# Changing side chains on a minibinder against the KCNU1 RCK domain

The target was the N-terminal RCK domain of mouse potassium channel subfamily U member 1 (KCNU1). Its binding site combined an exposed β-strand edge with largely hydrophobic surfaces on either side. Every structure and effect on binding described here was computed, so each is a plausible estimate and not a measurement.

Target sequence: QNHIVVCVFGDAQCTLVGLRNFVMPLRASNYTRQELKDIVFIGSLEYFQREWRFLRNFPKIHIMPGSALYMGDLIAVNVEQCSMCVILATPYKALSSQILVDTEAIMATLNIQSLRITSPTPGSSKSEVKPSSAFDSKERKQRYKQIPILTELKNPSNIHFIEQMGGLDGML

Starting 65-residue minibinder: HDRFHVERVRASFVSRDSTAAVARAFRLAEERAARDRDDGGVIVDVIVYYENDDVFIVFYYRRRR

Backbone model:
Amino acid sequence: QNHIVVCVFGDAQCTLVGLRNFVMPLRASNYTRQELKDIVFIGSLEYFQREWRFLRNFPKIHIMPGSALYMGDLIAVNVEQCSMCVILATPYKALSSQILVDTEAIMATLNIQSLRITSPTPGSSKSEVKPSSAFDSKERKQRYKQIPILTELKNPSNIHFIEQMGGLDGML
Amino acid sequence: HDRFHVERVRASFVSRDSTAAVARAFRLAEERAARDRDDGGVIVDVIVYYENDDVFIVFYYRRRR
Repeated sequence: QNHIVVCVFGDAQCTLVGLRNFVMPLRASNYTRQELKDIVFIGSLEYFQREWRFLRNFPKIHIMPGSALYMGDLIAVNVEQCSMCVILATPYKALSSQILVDTEAIMATLNIQSLRITSPTPGSSKSEVKPSSAFDSKERKQRYKQIPILTELKNPSNIHFIEQMGGLDGML
Repeated sequence: HDRFHVERVRASFVSRDSTAAVARAFRLAEERAARDRDDGGVIVDVIVYYENDDVFIVFYYRRRR
């Protein structure tokens, strides 16, 4: 679908993220409406109601009530076919622990990263005929979706979780 | 062996509007994606984080030697 998925973890009790400031640059007047990519927000309906008066003025904006923490919701917005998945940091909320500030962003990032390798198109040339031995696994061709992910973190130390747990760490 | 190529960009950002920083990172990622088709590298992840008054944007590429 070549759309943009934006994962928002705000609720009725948090400070507003200001989603207009994300959308406005992407709707710059130097694009025709045909060149604009659809933007699909996933998150709390109660939160989007708080920002809707600003968002409703932009074309091709869609709201899907749900959460990027649930794989079913990611599949429902067709994240596997998106051009980029943007994960915004969880907004400030009174009484929330600062130590765990990026938990949702990290989990959502890892959930989406797992989709990159879990559903290759069936190897249409895949054959169970492995004539000489079990030495066939290196010949496997994989066709995985490239799902670019942009993740906002409030705590720079949490980069480690995304690099290590997500398999981005080729530096060790 | 496939290795990640890492590019880190620093931007001084006086606004506390973190959503604008994410939008800038998104647009920078689009620019790099256009280059990746020519250079053979593919962006897999982009991380935006904040330290003091600076915004840092880290691009992770998958590339081959």

The binder's second strand paired with target residues I149 to L153, while its helix lay against target F22, P25 and L26. Each mutant was built on, and compared with, the best design so far, called the reference.

## S18Y/T19Q/V48N

Binder S18 hydrogen-bonded to target E152, T19 to the backbone of target V17, and V48 paired with target T151 and L153. By the model's reckoning, this mutant was a far weaker binder than the reference. No reliable bound arrangement emerged, leaving the cause uncertain, although asparagine is a poor strand former and may have undermined the pairing.

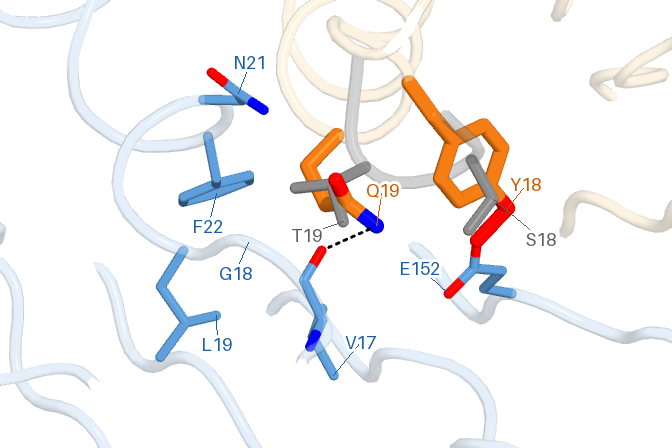
Binder changes T19Q and S18Y, with old side chains in gray, new ones in orange, and target residues including V17, N21, F22 and E152 in blue. Only one of the repeated predictions is pictured each time, with dashes for its possible hydrogen bonds; the text follows the consensus of the predictions, so the two can differ.

## A23I/V46S/Y49I/R62Y

Binder A23 rested on target F22 and P25, V46 on target L150, and Y49 on target P156 and I159, while R62 grazed target Q146. Predicted affinity was about the same, and the reference stayed.

Binder I23 additionally reached target L26, S46 kept its strand pairing, I49 met target L153 and P156, and Y62 hydrogen-bonded to target K141. Losses elsewhere, including the pairing of binder V44 with target I149, may have offset the gains.

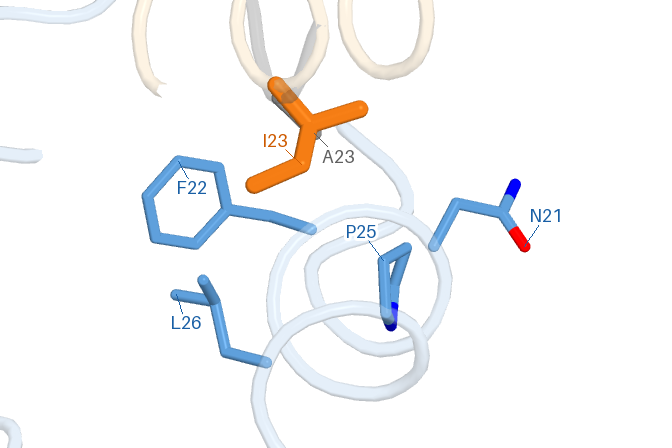
Binder change A23I beside target N21, F22, P25 and L26.

## V22K/A25Y/V44I/V48W

Binder V22 sat against target F22, L88 and E152, A25 lay just within reach of target L150, and V44 and V48 paired with the target strand. Modelled association was strongly disfavored relative to the reference. The mutant could not be placed with confidence. A lysine in a mostly hydrophobic patch was one plausible cause, and crowding by the new aromatic rings another.

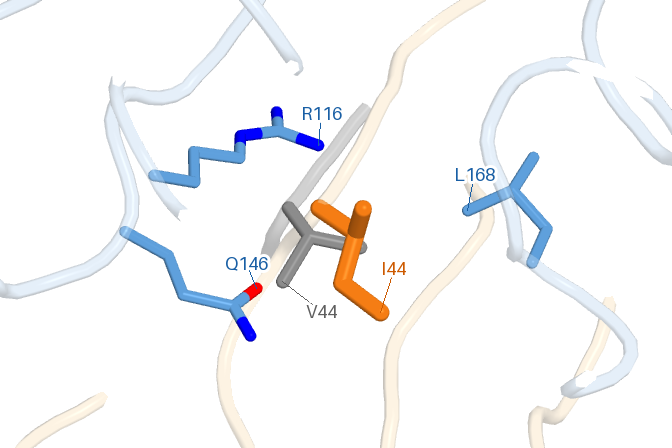
Binder change V44I with target R116, Q146 and L168.

## F4L/T19Y/V46Y

Binder F4, in the first strand, touched target L168, T19 lay against target G18, N21 and F22, and V46 against target L150. The mutant was predicted to bind far more weakly than the reference.

Binder L4 added target M171 and L172, Y19 reached target L88, and Y46 reached target M84. However, binder D17 and S18 lost their hydrogen bonds to the target, and V22 parted from target L88. The tyrosines may have pushed the start of the helix out of position.

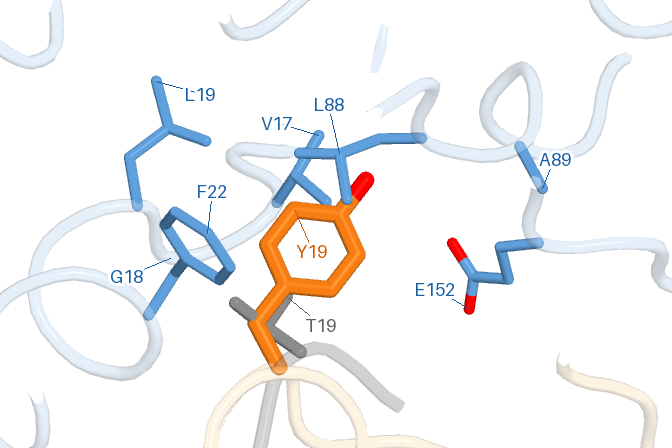
Binder change T19Y among target V17, G18, L19, F22 and L88.

## R3Y/F4W/V46Y

Binder R3 lay in a loop without lasting target contact, while F4 and V46 touched target L168 and L150, respectively. Computed affinity fell below that of the reference.

Binder Y3 stayed free, W4 engaged target M171 and L172, and Y46 again reached target M84. Binder D17 and S18 lost their hydrogen bonds here too, suggesting that the shared V46Y disturbed the helix, though it was never tested alone.

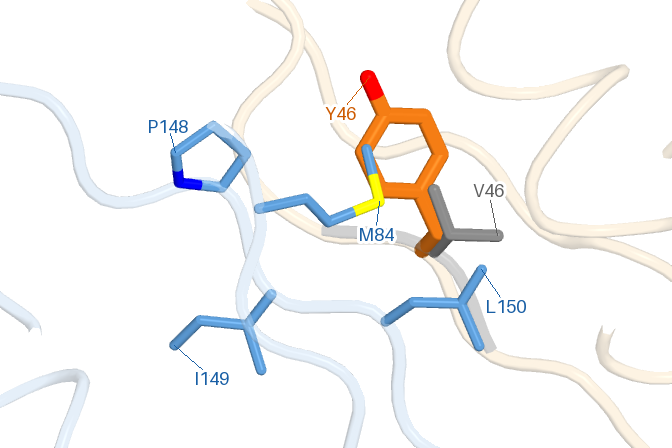
Binder change V46Y near target M84, P148, I149 and L150.

## A20S/I43Y/D45H

Binder A20 and I43 only brushed target N21 and P148, respectively, whereas D45 hydrogen-bonded to target Q113 and formed a salt bridge with target R116. Association was predicted to be less favorable than for the reference.

Binder S20 and Y43 remained peripheral. H45 lay against target T109, Q113, I149 and I162 without the aspartate's polar bonds, and neighboring V44 lost its pairing with target I149. The ring may have filled this space without satisfying its polar groups.

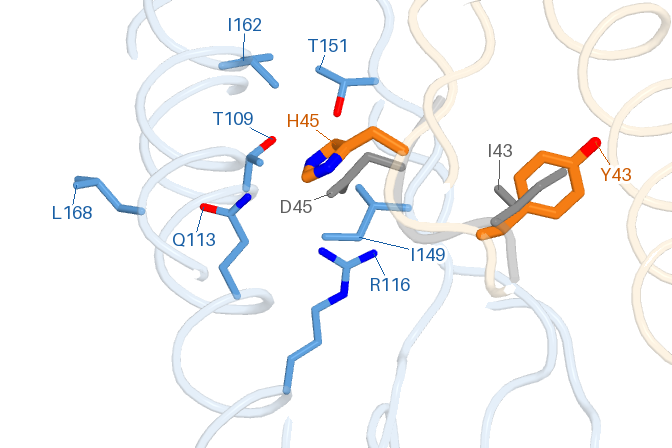
Binder changes D45H and I43Y with target T109, Q113, R116, I149 and I162.

## T19Q/R27D

In the binder helix, T19 hydrogen-bonded to the backbone of target V17, and R27 skimmed target P25 and L26. The model rated this mutant about as good a binder as the reference, which was kept.

Binder Q19 lacked that bond but spread onto target L88, perhaps in compensation, and D27 made no lasting contact. T19Q alone therefore seemed unlikely to explain the result for S18Y/T19Q/V48N.

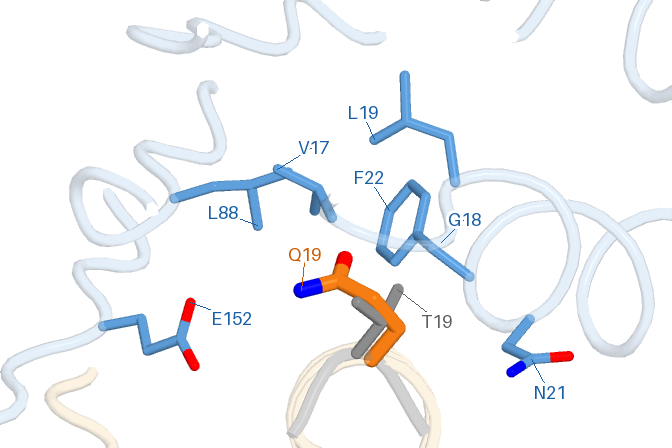
Binder change T19Q beside target V17, G18, N21, F22 and L88.

## F4I/D45Q

Binder F4 and D45 both touched target L168, and D45 also bonded to target Q113 and R116. Predicted affinity improved slightly, and this mutant became the reference.

Binder I4 still touched target L168. Q45 gave up the salt bridge but hydrogen-bonded to target Q113, T151 and the I149 backbone, and lay against target I162. Glutamine's flexible amide both donates and accepts hydrogen bonds, which may have suited this partly polar spot better than aspartate or histidine. F4I could also have contributed.

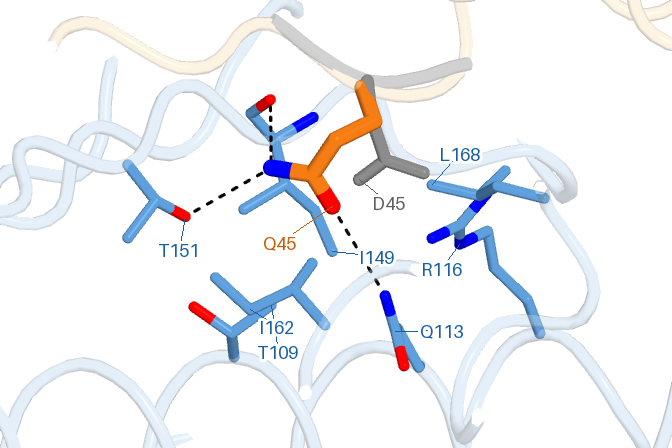
Binder change D45Q among target Q113, R116, I149, T151 and I162.

## T19A/L28Q/R65N

Binder T19 still bonded to the backbone of target V17 and touched target N21 and F22. Neither L28 in the helix nor the terminal R65 had a steady partner. Modelled association was favored over the reference, and all three changes were carried forward.

Binder A19 kept the contacts with target N21 and F22 without the hydrogen bond, while Q28 and N65 stayed off the interface. The contacts did not explain the gain, though alanine's preference for helices may have helped.

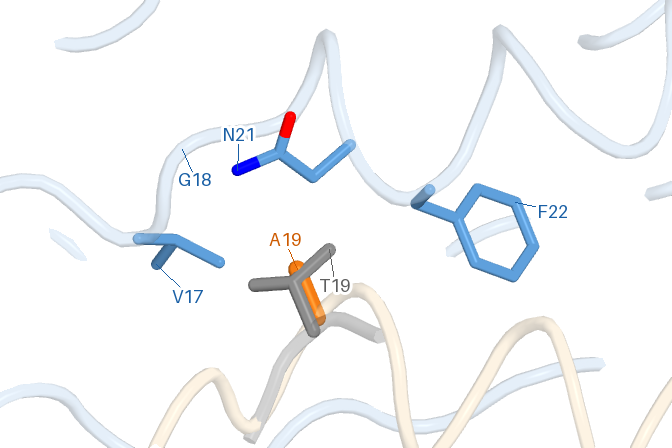
Binder change T19A with target V17, G18, N21 and F22.

## V22R/A25F/R62L/R64W

Binder V22 nestled among target F22, L88, L150 and E152. Binder A25 and R62 grazed target L150 and Q146, respectively, and R64 lay near the like-charged target R143. By the model's estimate, the mutant bound far more weakly than the reference.

Binder R22 formed a salt bridge with target E152 but lost the valine's hydrophobic contacts. F25 found no steady partner, while L62 and W64 met target K145 and K141. As with V22K, a long charged side chain probably fitted this patch poorly, although both mutants also carried an aromatic residue at position 25.

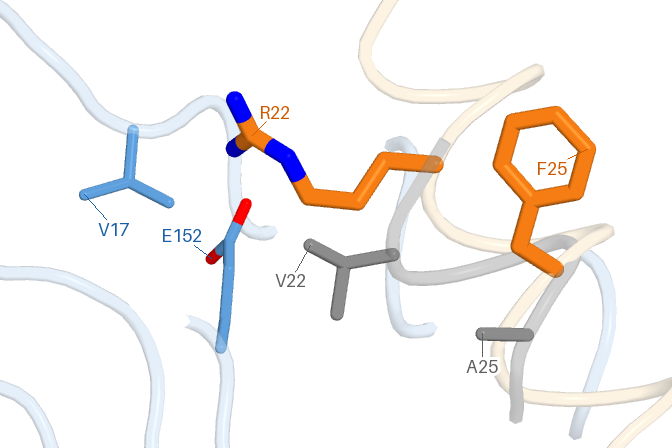
Binder changes V22R and A25F near target V17 and E152, with the old binder overlaid on the new pose.

## H5S/R27Q/E30Q

Binder H5 had no lasting contact, R27 brushed the target around P25, and E30 made a hydrogen bond to target Y31 and a salt bridge with target K37. Computed affinity was essentially retained, and the reference stood.

Binder S5 stayed free, Q27 hydrogen-bonded to the backbone of target P25, and Q30 scarcely reached target K37. Polar gains and losses may have cancelled out.

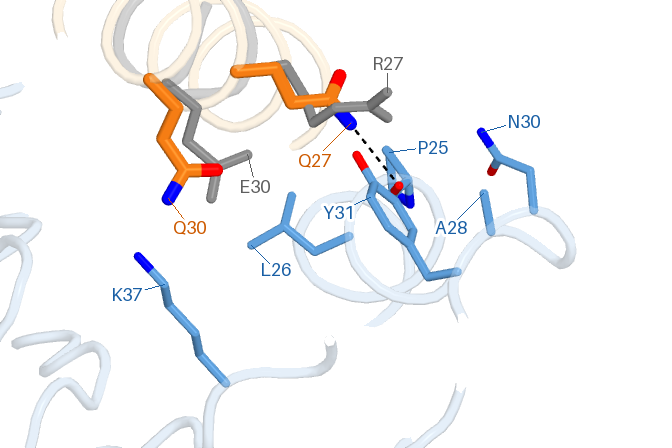
Binder changes R27Q and E30Q with target P25, L26, Y31 and K37.

## D2P/A33M/V42L/N52G

Binder loop residues D2 and N52 and helix residue A33 had no steady target contact, and V42 only grazed target R143. Predicted association was slightly favored, making this mutant the new reference.

Binder M33 lay on target M84 and P148, A29 now also met target M84, and L42 touched target Q146. P2 and G52 stayed off the interface. The flexible methionine plausibly extended the helix's hydrophobic footprint, though its effect was not isolated.

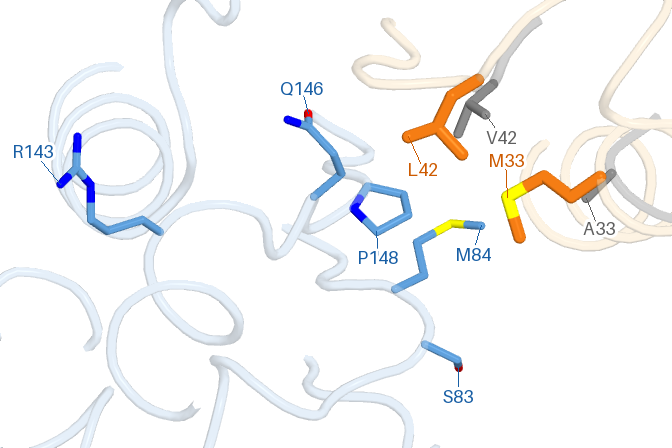
Binder changes A33M and V42L beside target M84, R143, Q146 and P148.

## L42V/I43L

In the binder's second strand, L42 touched target Q146 and I43 skimmed target P148. The model judged the mutant about as good a binder as the reference, which remained in place.

The restored V42 had no steady contact, and L43 remained marginal. This suggested that leucine at position 42 had contributed little to the preceding gain.

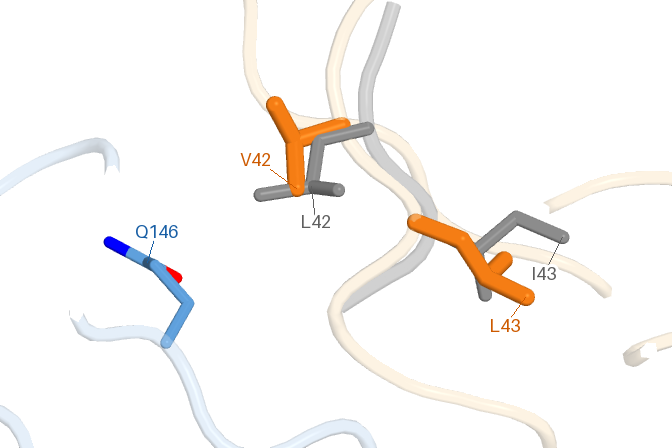
Binder changes I43L and L42V near target Q146.

## D38R/I43L/V44I

Binder D38 sat in a loop with no steady partner, I43 skimmed target P148, and the V44 backbone bonded to target R116 and I149. Expected affinity held level, and the changes were not adopted.

Binder R38 and L43 added no contacts. I44 kept the backbone bonds and also touched target Q146 and L168. Position 44 seemed to act mainly through its backbone, making V44I an unlikely cause of the drop with V22K/A25Y/V44I/V48W.

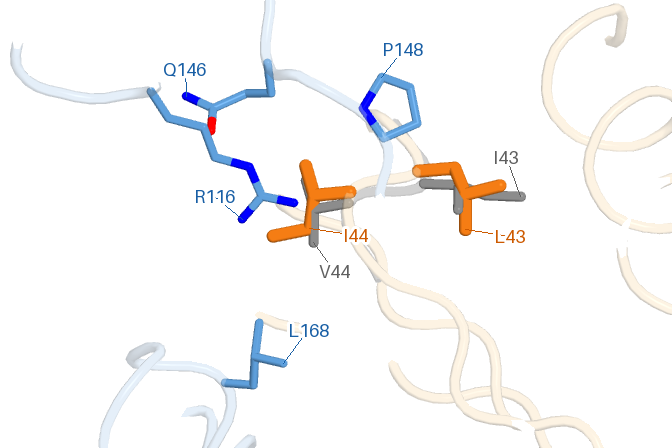
Binder changes V44I and I43L with target R116, Q146, P148 and L168.

## The final design

The best design was the reference established by D2P/A33M/V42L/N52G, which also carried F4I/D45Q and T19A/L28Q/R65N. It was predicted to bind far better than the starting design.

Final sequence: HPRIHVERVRASFVSRDSAAAVARAFRQAEERMARDRDDGGLIVQVIVYYEGDDVFIVFYYRRRN

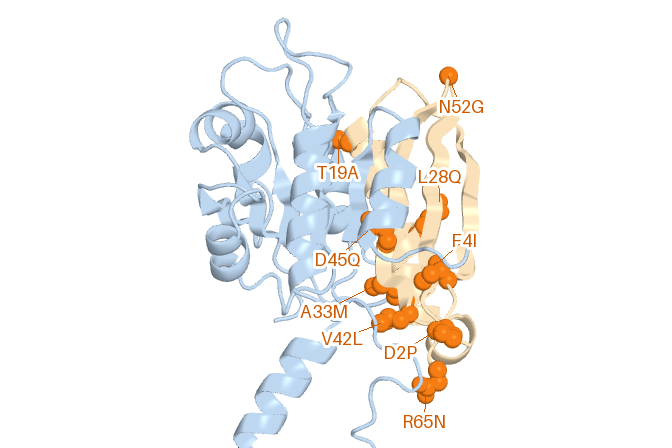
The final complex, with the target in pale blue, the binder in pale orange, and side chains that differ from the start as orange spheres.

## What this target wants from a binder

The predictions favored a binder strand paired with target I149 to L153 through positions 44, 46 and 48. Valine served at each, with isoleucine tolerated at 44 and serine at 46. Between them, a glutamine at 45 offered hydrogen bonds, while I47 and Y49 covered the hydrophobic surface around target I159. Binder tyrosines 50 and 60 bonded to target E152 and E163, and a hydrophobic residue at 4 covered target L168.

On the helix, the predictions favored alanine at 19, a compact hydrophobic residue at 22 and methionine at 33. Binder F26, never varied, sat among target I4, L26, M84 and V86.

They disfavored mutants with lysine or arginine at 22 alongside an aromatic at 25, tyrosine at 46, asparagine or tryptophan at 48, or histidine at 45. Because these changes always came with others, each is a caution and not a firm rule.